Shaping a minibinder against the sulfur carrier protein CysO

A binder at this site on CysO, a sulfur carrier protein from Aminivibrio sp., faces a mixed surface. Its strands expose aliphatic and aromatic side chains, while the neighbouring loops and short helices present charges and backbone groups. The binder has to cover the oily part without stranding polar atoms away from water. All structures and binding effects described here are computed, and none is measured.

Target sequence: MEPLPGIPGRGFFAALEKRPFFGYHVSMIKVLFFATIRDYTREKETVAEGSGTVGDLLLELSDRYGGEFRDEAFDGDTISDRVIVLVNGRHIAHTGGAETRLSEGDTVAVFPIIGGG

Starting binder, 68 residues: QLSPAERRRLRASMSPEAQRLAEEALRRLRRRIGPDRLSRRTIDLVYEIPNILTPELARRAMRELAAQ

In silico complex, binder last:
């Protein structure tokens, strides 16, 4: 997605790009993968540019890691019940599910489901 | 997921507090889901958390995972 109407063009902005990306930029999010999730990502952690919500982040990760990750993380258009997603140690069910907002420096942890449920 | 040797090295590197957190979380999980459903992968996961997350985030994550 390119900048919204009314925002200065890319060339003008390049001269001023020594500032934090607040306002219209995505947050930098540390993402940690645990247990069988690592079978799909093949790494223990990454940094992602979350687009505001957990749902957006998981879609970005799905594009990065491919269909096996997407199939584990999503059931159709919803976050599957086969994964547990914590933001700063809190389950997203307490903070809005897929609509949970992400901020600069947040830590997102993705686990497989542990017990029956 | 962890070999027996990797598991031993992980436990040897843990602080006493991290080990207590992991063991407490495992006890809670065993009570909630039953002793036969606690897989080796889940056990290894619980021991990895305090080595990857800060102590405060590890404590929160352990409580959330045990409540699942």
């Amino acid at each position: 997605m390119e900048p919204l109407p009314g925002i200065p063009g890319r060339g003008f902005f390049a001269a001023l790009e020594k500032r934090p990306f607040f306002g219209y930029h995505v947050s930098m999010i540390k993402v940690l993968f645990f247990a069988t999730i690592r079978d799909y990502t093949r790494e223990k952690e990454t940094v992602a540019e979350g687009s505001g919500t957990v749902g957006d982040l998981l879609l970005e990760l799905s594009d990065r890691y491919g269909g096996e990750f997407r199939d584990e993380a999503f059931d159709g258009d919803t976050i599957s019940d086969r994964v547990i997603v914590l933001v700063n140690g809190r389950h997203i069910a307490h903070t809005g599910g897929a609509e949970t907002r992400l901020s600069e420096g947040d830590t997102v942890a993705v686990f497989p489901i542990i017990g029956g449920g | 997921q962890l070999s027996p040797a990797e598991r031993r090295r992980l436990r040897a590197s843990m602080s006493p507090e991290a080990q207590r957190l992991a063991e407490e979380a495992l006890r809670r999980l065993r009570r909630r889901i039953g002793p036969d459903r606690l897989s080796r992968r889940t056990i290894d996961l619980v021991y990895e958390i305090p080595n990857i997350l800060t102590p405060e985030l590890a404590r929160r994550a352990m409580r959330e995972l045990a409540a699942q």

Each design is compared with the parent sequence, the best one so far, which at first is the starting binder. Mutations are always in the binder.

Design 1. Glu48Thr changes a helix 3 residue that forms a salt bridge with the target's Arg38. The result is a predicted loss, and the complex can no longer be modelled with confidence. Threonine is short and neutral, so it probably cannot replace the ion pair, and its branched side chain is less suited to a helix.

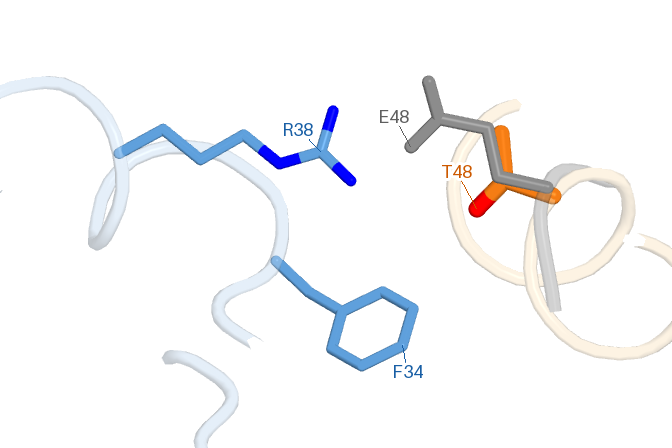
Glu48Thr beside the target's Phe34 and Arg38, with the old side chain in gray, the new one in orange and target residues in blue. Here and below, any dashes link polar atoms that lie close in one sampled model; a bond that most other predictions lack is treated as absent in the text.

Design 2. Leu53Tyr + Glu64Gln alters a loop leucine resting on the target's Leu32 and a helix 4 glutamate lying against its Leu86, Arg90 and His91. That glutamate also hydrogen-bonds to the His91 backbone. The pair ranks lower, with no reliable binding arrangement. Tyrosine may be too bulky, or the charge near Arg90 may be missed, but the effects cannot be separated.

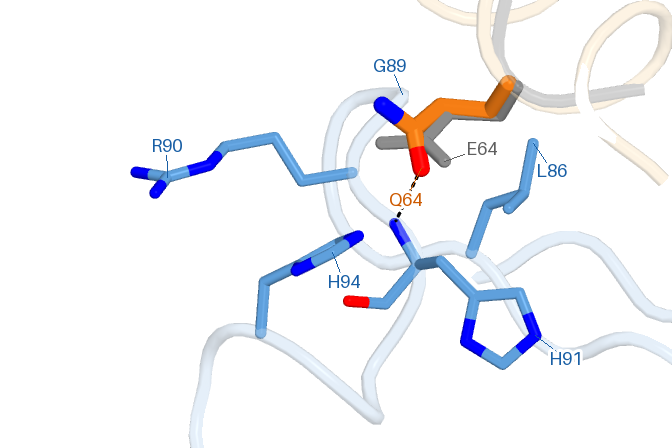
Glu64Gln with the target's Leu86, Gly89, Arg90, His91 and His94.

Design 3. Leu29Ala + Gln68His replaces a helix 2 leucine touching the target's Ile114 and the terminal glutamine touching its Ile84. This design comes out behind in the prediction, and its placement is uncertain. Alanine offers much less nonpolar surface and histidine brings a rigid ring, so either could be responsible.

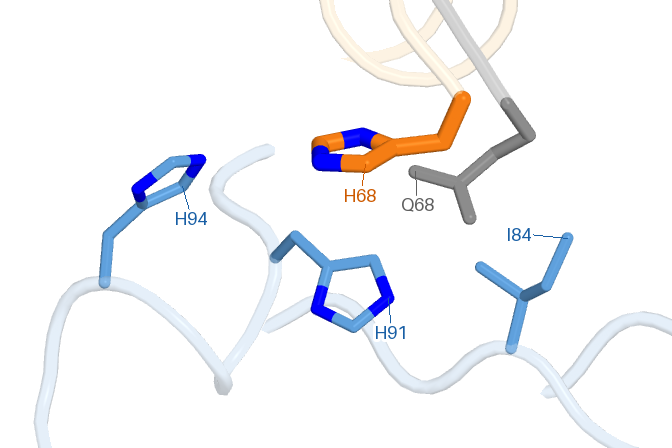
Gln68His near the target's Ile84, His91 and His94.

Design 4. Glu64Asn is a single mutation of the glutamate bonded to the target's His91 backbone. It ranks lower and yields no dependable model of the complex. Asparagine is both shorter and uncharged, which suggests that reach, negative charge or both help this position engage the loop.

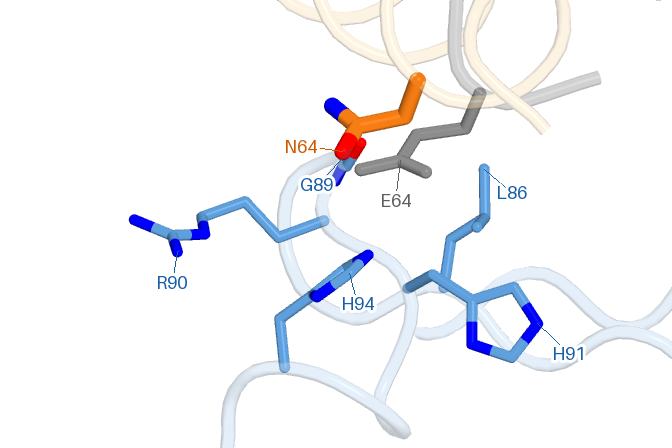
Glu64Asn among the target's Leu86, Gly89, Arg90, His91 and His94.

Design 5. Arg32Glu + Leu65Lys reverses the charge of a helix 2 residue with no lasting target contact and replaces a helix 4 leucine nestled against the target's Ile84, Phe111 and Ile114. A predicted loss follows, with the docking left unresolved. Burying lysine among hydrophobic side chains is a plausible cost, although the charge reversal may contribute.

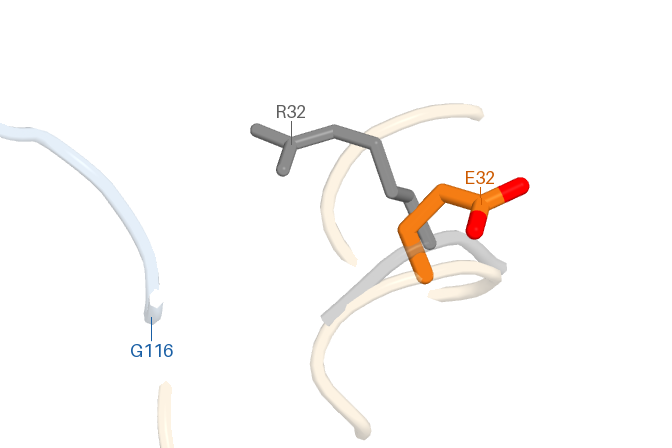
Arg32Glu near the target's Gly116, with the variant laid onto the earlier design's pose.

Design 6. Leu29Asn changes only the leucine that meets the target's Ile114. It comes out behind in the prediction, which finds no convincing fit. Both alanine and asparagine reduce the nonpolar surface here, so a sizeable hydrophobic side chain may be needed to cover Ile114 or support the binder's own helices.

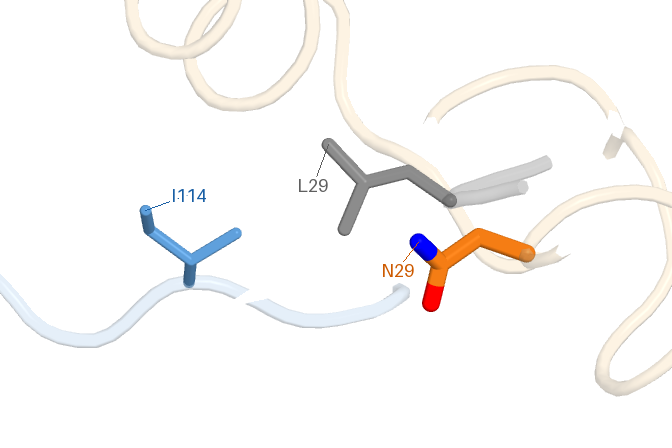
Leu29Asn next to the target's Ile114.

Design 7. Leu45Ile + Glu64Gln mutates a helix 3 leucine lying over the target's Phe34 and Phe111, along with the glutamate at its His91 loop. The design ranks lower, and how it would sit is unclear. Isoleucine branches closer to the backbone and could fit the rings less well. However, every design lacking Glu64 so far has fallen behind, so the isoleucine need not be the cause.

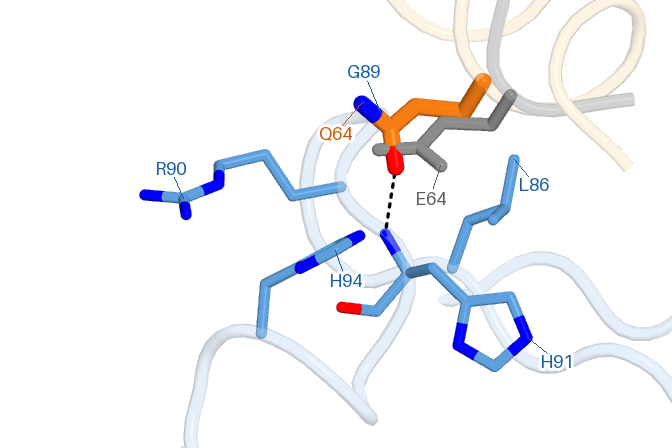
Glu64Gln facing the target's Leu86, Gly89, Arg90, His91 and His94.

Design 8. Gln1Phe + Arg32Leu puts hydrophobic residues at the N-terminus, which touches the target's Ala35, and at position 32, which has no regular partner. The outcome is a predicted loss without a trustworthy structure. Oily side chains help mainly when they find somewhere to be buried, and these may remain exposed.

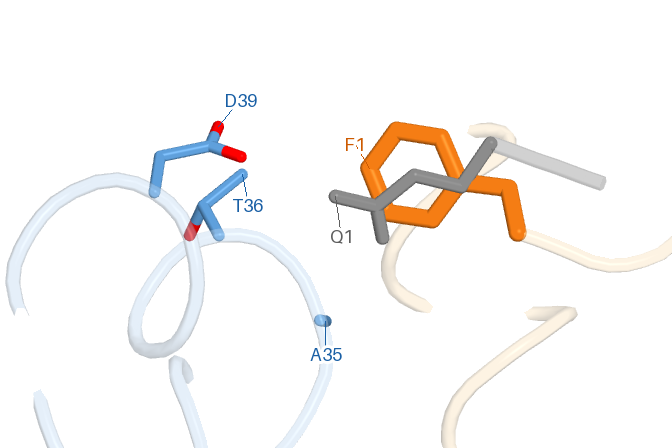
Gln1Phe near the target's Ala35, Thr36 and Asp39.

Design 9. Leu57Met changes a helix 4 residue in contact with the target's Asn88. This gives a predicted gain. Methionine keeps Asn88 and also reaches the target's Thr107, while elsewhere the binder's Arg41 forms a salt bridge with the target's Asp39. The longer, unbranched chain probably follows this edge of the site better. The design becomes the parent sequence.

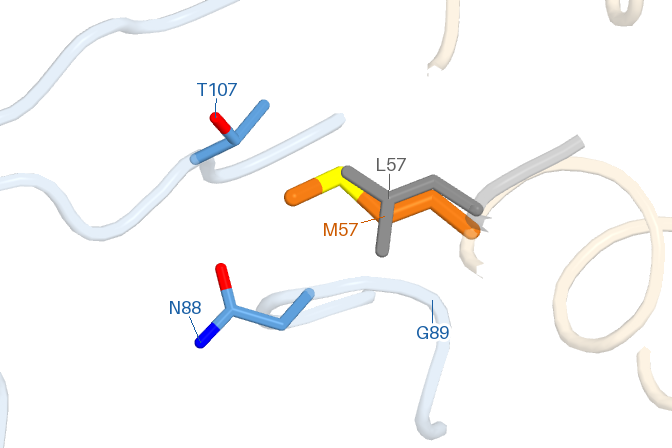
Leu57Met with the target's Asn88, Gly89 and Thr107.

Design 10. Leu53Met replaces the loop leucine, which in the parent sequence only grazes the target's Leu32 and Thr107. The design ranks higher. Methionine settles against the target's Leu32 and Phe34, the binder's Ala61 gains a backbone-to-backbone hydrogen bond with the target's Gly89, and Glu64 comes against the target's Arg90. A flexible hydrophobic chain seems to fill space that leucine leaves open. Met53 joins Met57 in the parent sequence.

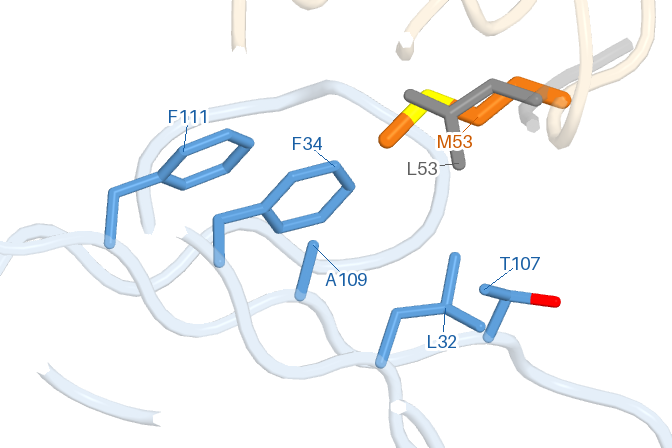
Leu53Met over the target's Leu32, Phe34, Thr107, Ala109 and Phe111.

Design 11. Arg41Glu reverses a charge on helix 3. The arginine lies along the target's Ala35 and Thr36, hydrogen-bonds to the Ala35 backbone and pairs with Asp39. The mutant comes out behind in the prediction. Glutamate merely brushes Thr36, probably because it can neither donate that hydrogen bond nor pair with another acid.

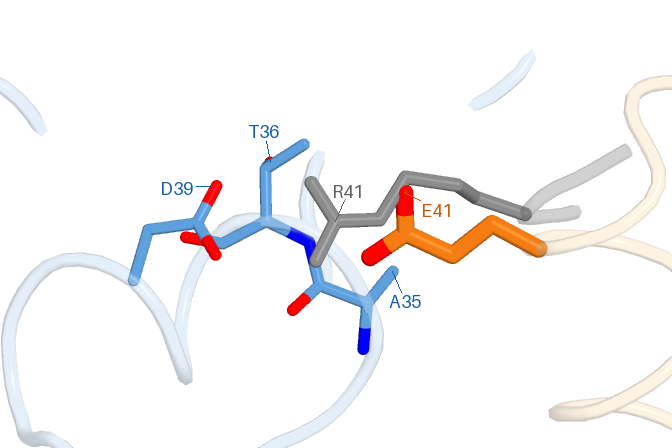
Arg41Glu beside the target's Ala35, Thr36 and Asp39.

Design 12. Ala61Leu enlarges the helix 4 residue whose backbone bonds to the target's Gly89. The predicted loss is large, and no credible binding geometry remains. A backbone hydrogen bond requires the chains to approach closely, so leucine probably has too little room and forces them apart.

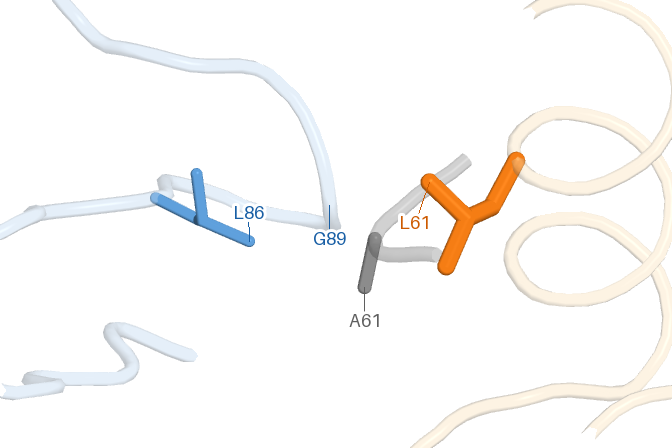
Ala61Leu by the target's Leu86 and Gly89, with the variant superimposed on the earlier design's pose.

Design 13. Leu65Tyr introduces an aromatic ring where leucine meets the target's Ile84, Phe111 and Ile114. It ranks lower. Tyrosine touches the same residues, so the contacts alone do not explain the result. Like lysine, it is longer than leucine and has a polar tip, which may suit this hydrophobic patch poorly.

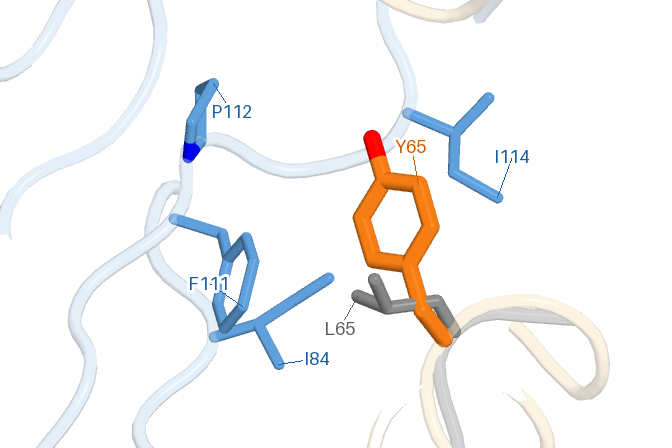
Leu65Tyr against the target's Ile84, Phe111, Pro112 and Ile114.

Design 14. Leu21Glu + Ile33Val changes two helix 2 residues: Leu21 has no persistent target contact, and Ile33 lightly touches the target's Ile114 and Gly115. Together they come out ahead in the prediction. Valine rests against Gly115 and glutamate stays clear of the target, while the bond from Ala61 to Gly89 disappears. The smaller valine may let the helix sit closer to the target's tail, or glutamate may affect the binder itself, but neither is tested alone. Both enter the parent sequence.

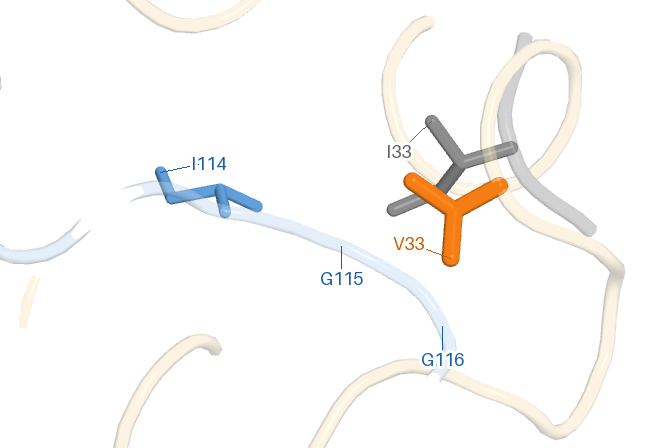
Ile33Val near the target's Ile114, Gly115 and Gly116.

Design 15. Ile52Glu puts an acid in place of a helix 3 isoleucine that covers the target's Leu32 and Phe34. The design ranks far lower. Glutamate still touches Phe34 and forms a salt bridge with the target's Lys44, but it loses Leu32 and sits near the like charge of the target's Glu45. The new ion pair apparently cannot repay the lost hydrophobic cover.

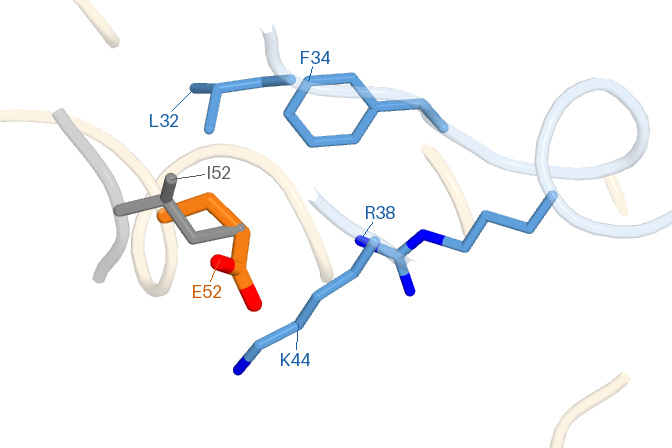
Ile52Glu with the target's Leu32, Phe34, Arg38 and Lys44.

Design 16. Gln1Pro + Ile52Glu combines that replacement of the isoleucine over Leu32 and Phe34 with a change at the N-terminus, which now has no stable target contact. This is a predicted loss, though a less severe one. Glu52 keeps Phe34 and pairs with the target's Arg38, and the binder's Glu48 also meets Phe34. Leu32 is lost with either salt bridge, pointing again to hydrophobic cover. Proline makes no lasting contact, so why it softens the loss is unclear.

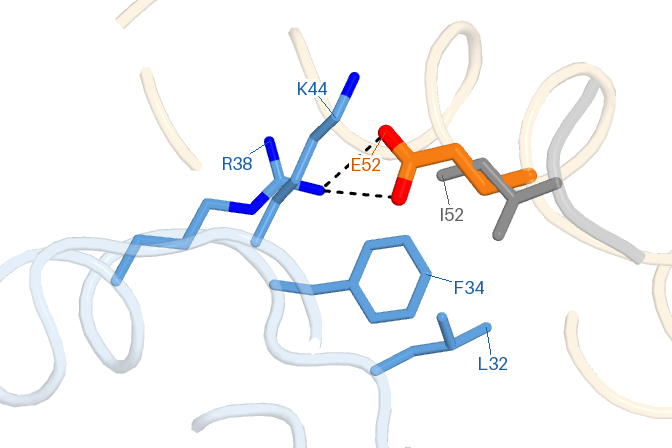
Ile52Glu amid the target's Leu32, Phe34, Arg38 and Lys44.

Design 17. Gln19Arg adds a positive charge at a helix 2 position that does not engage the target. The ranking is essentially unchanged. Arginine finds no partner on the target either, which likely explains its small effect, and the parent sequence keeps glutamine.

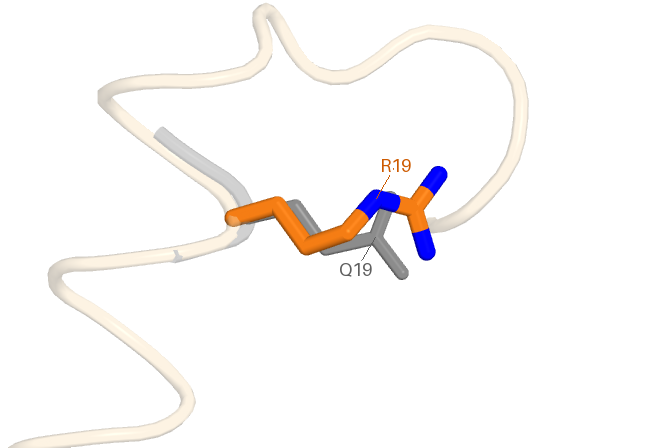
Gln19Arg, with no target residue close enough to be drawn.

The best design overall is design 14, carrying Leu21Glu + Ile33Val + Leu53Met + Leu57Met. It ranks far higher than the starting binder, and its interface is predicted with confidence.

Final sequence: QLSPAERRRLRASMSPEAQREAEEALRRLRRRVGPDRLSRRTIDLVYEIPNIMTPEMARRAMRELAAQ

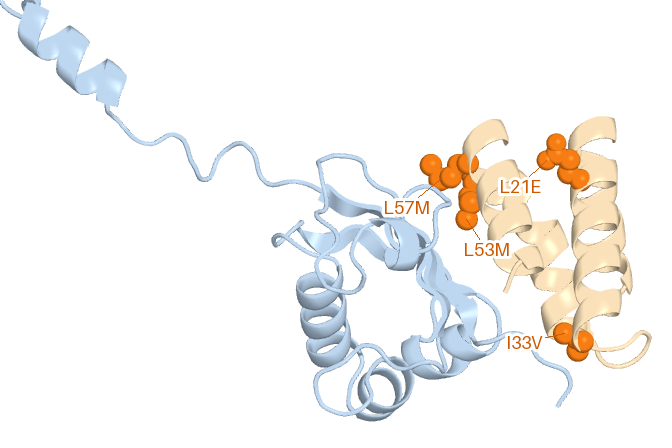
The whole final complex, with the target in pale blue, the binder in pale orange and side chains that differ from the start as orange spheres.

Against this target, the predictions favor a hydrophobic centre of well-fitted side chains. The binder's Leu45 and Ile49 cover the target's Phe34 and Phe111, Ile52 and Met53 cover Leu32 and Phe34, and Leu65 meets Ile84, Phe111 and Ile114. Flexible methionine is preferred to leucine at 53 and 57, the latter reaching Asn88 and Thr107. Position 61 does best staying small and position 29 staying hydrophobic, while Val33, supported only together with Glu21, lies against the target's Gly115.

Around the rim, the predictions favor long polar side chains with matching partners: the binder's Arg41 for the target's Asp39, Glu48 for Arg38, and Glu64 for the His91 backbone and His94. In the final model, the binder's Arg32 and Arg60 also bond to the target backbone at Ile114 and Asn88. The changes to avoid are removing or reversing the charges at 41, 48 and 64, adding bulk at 61, placing a long, polar-tipped residue at 65, and trading the hydrophobic cover at 52 for a salt bridge.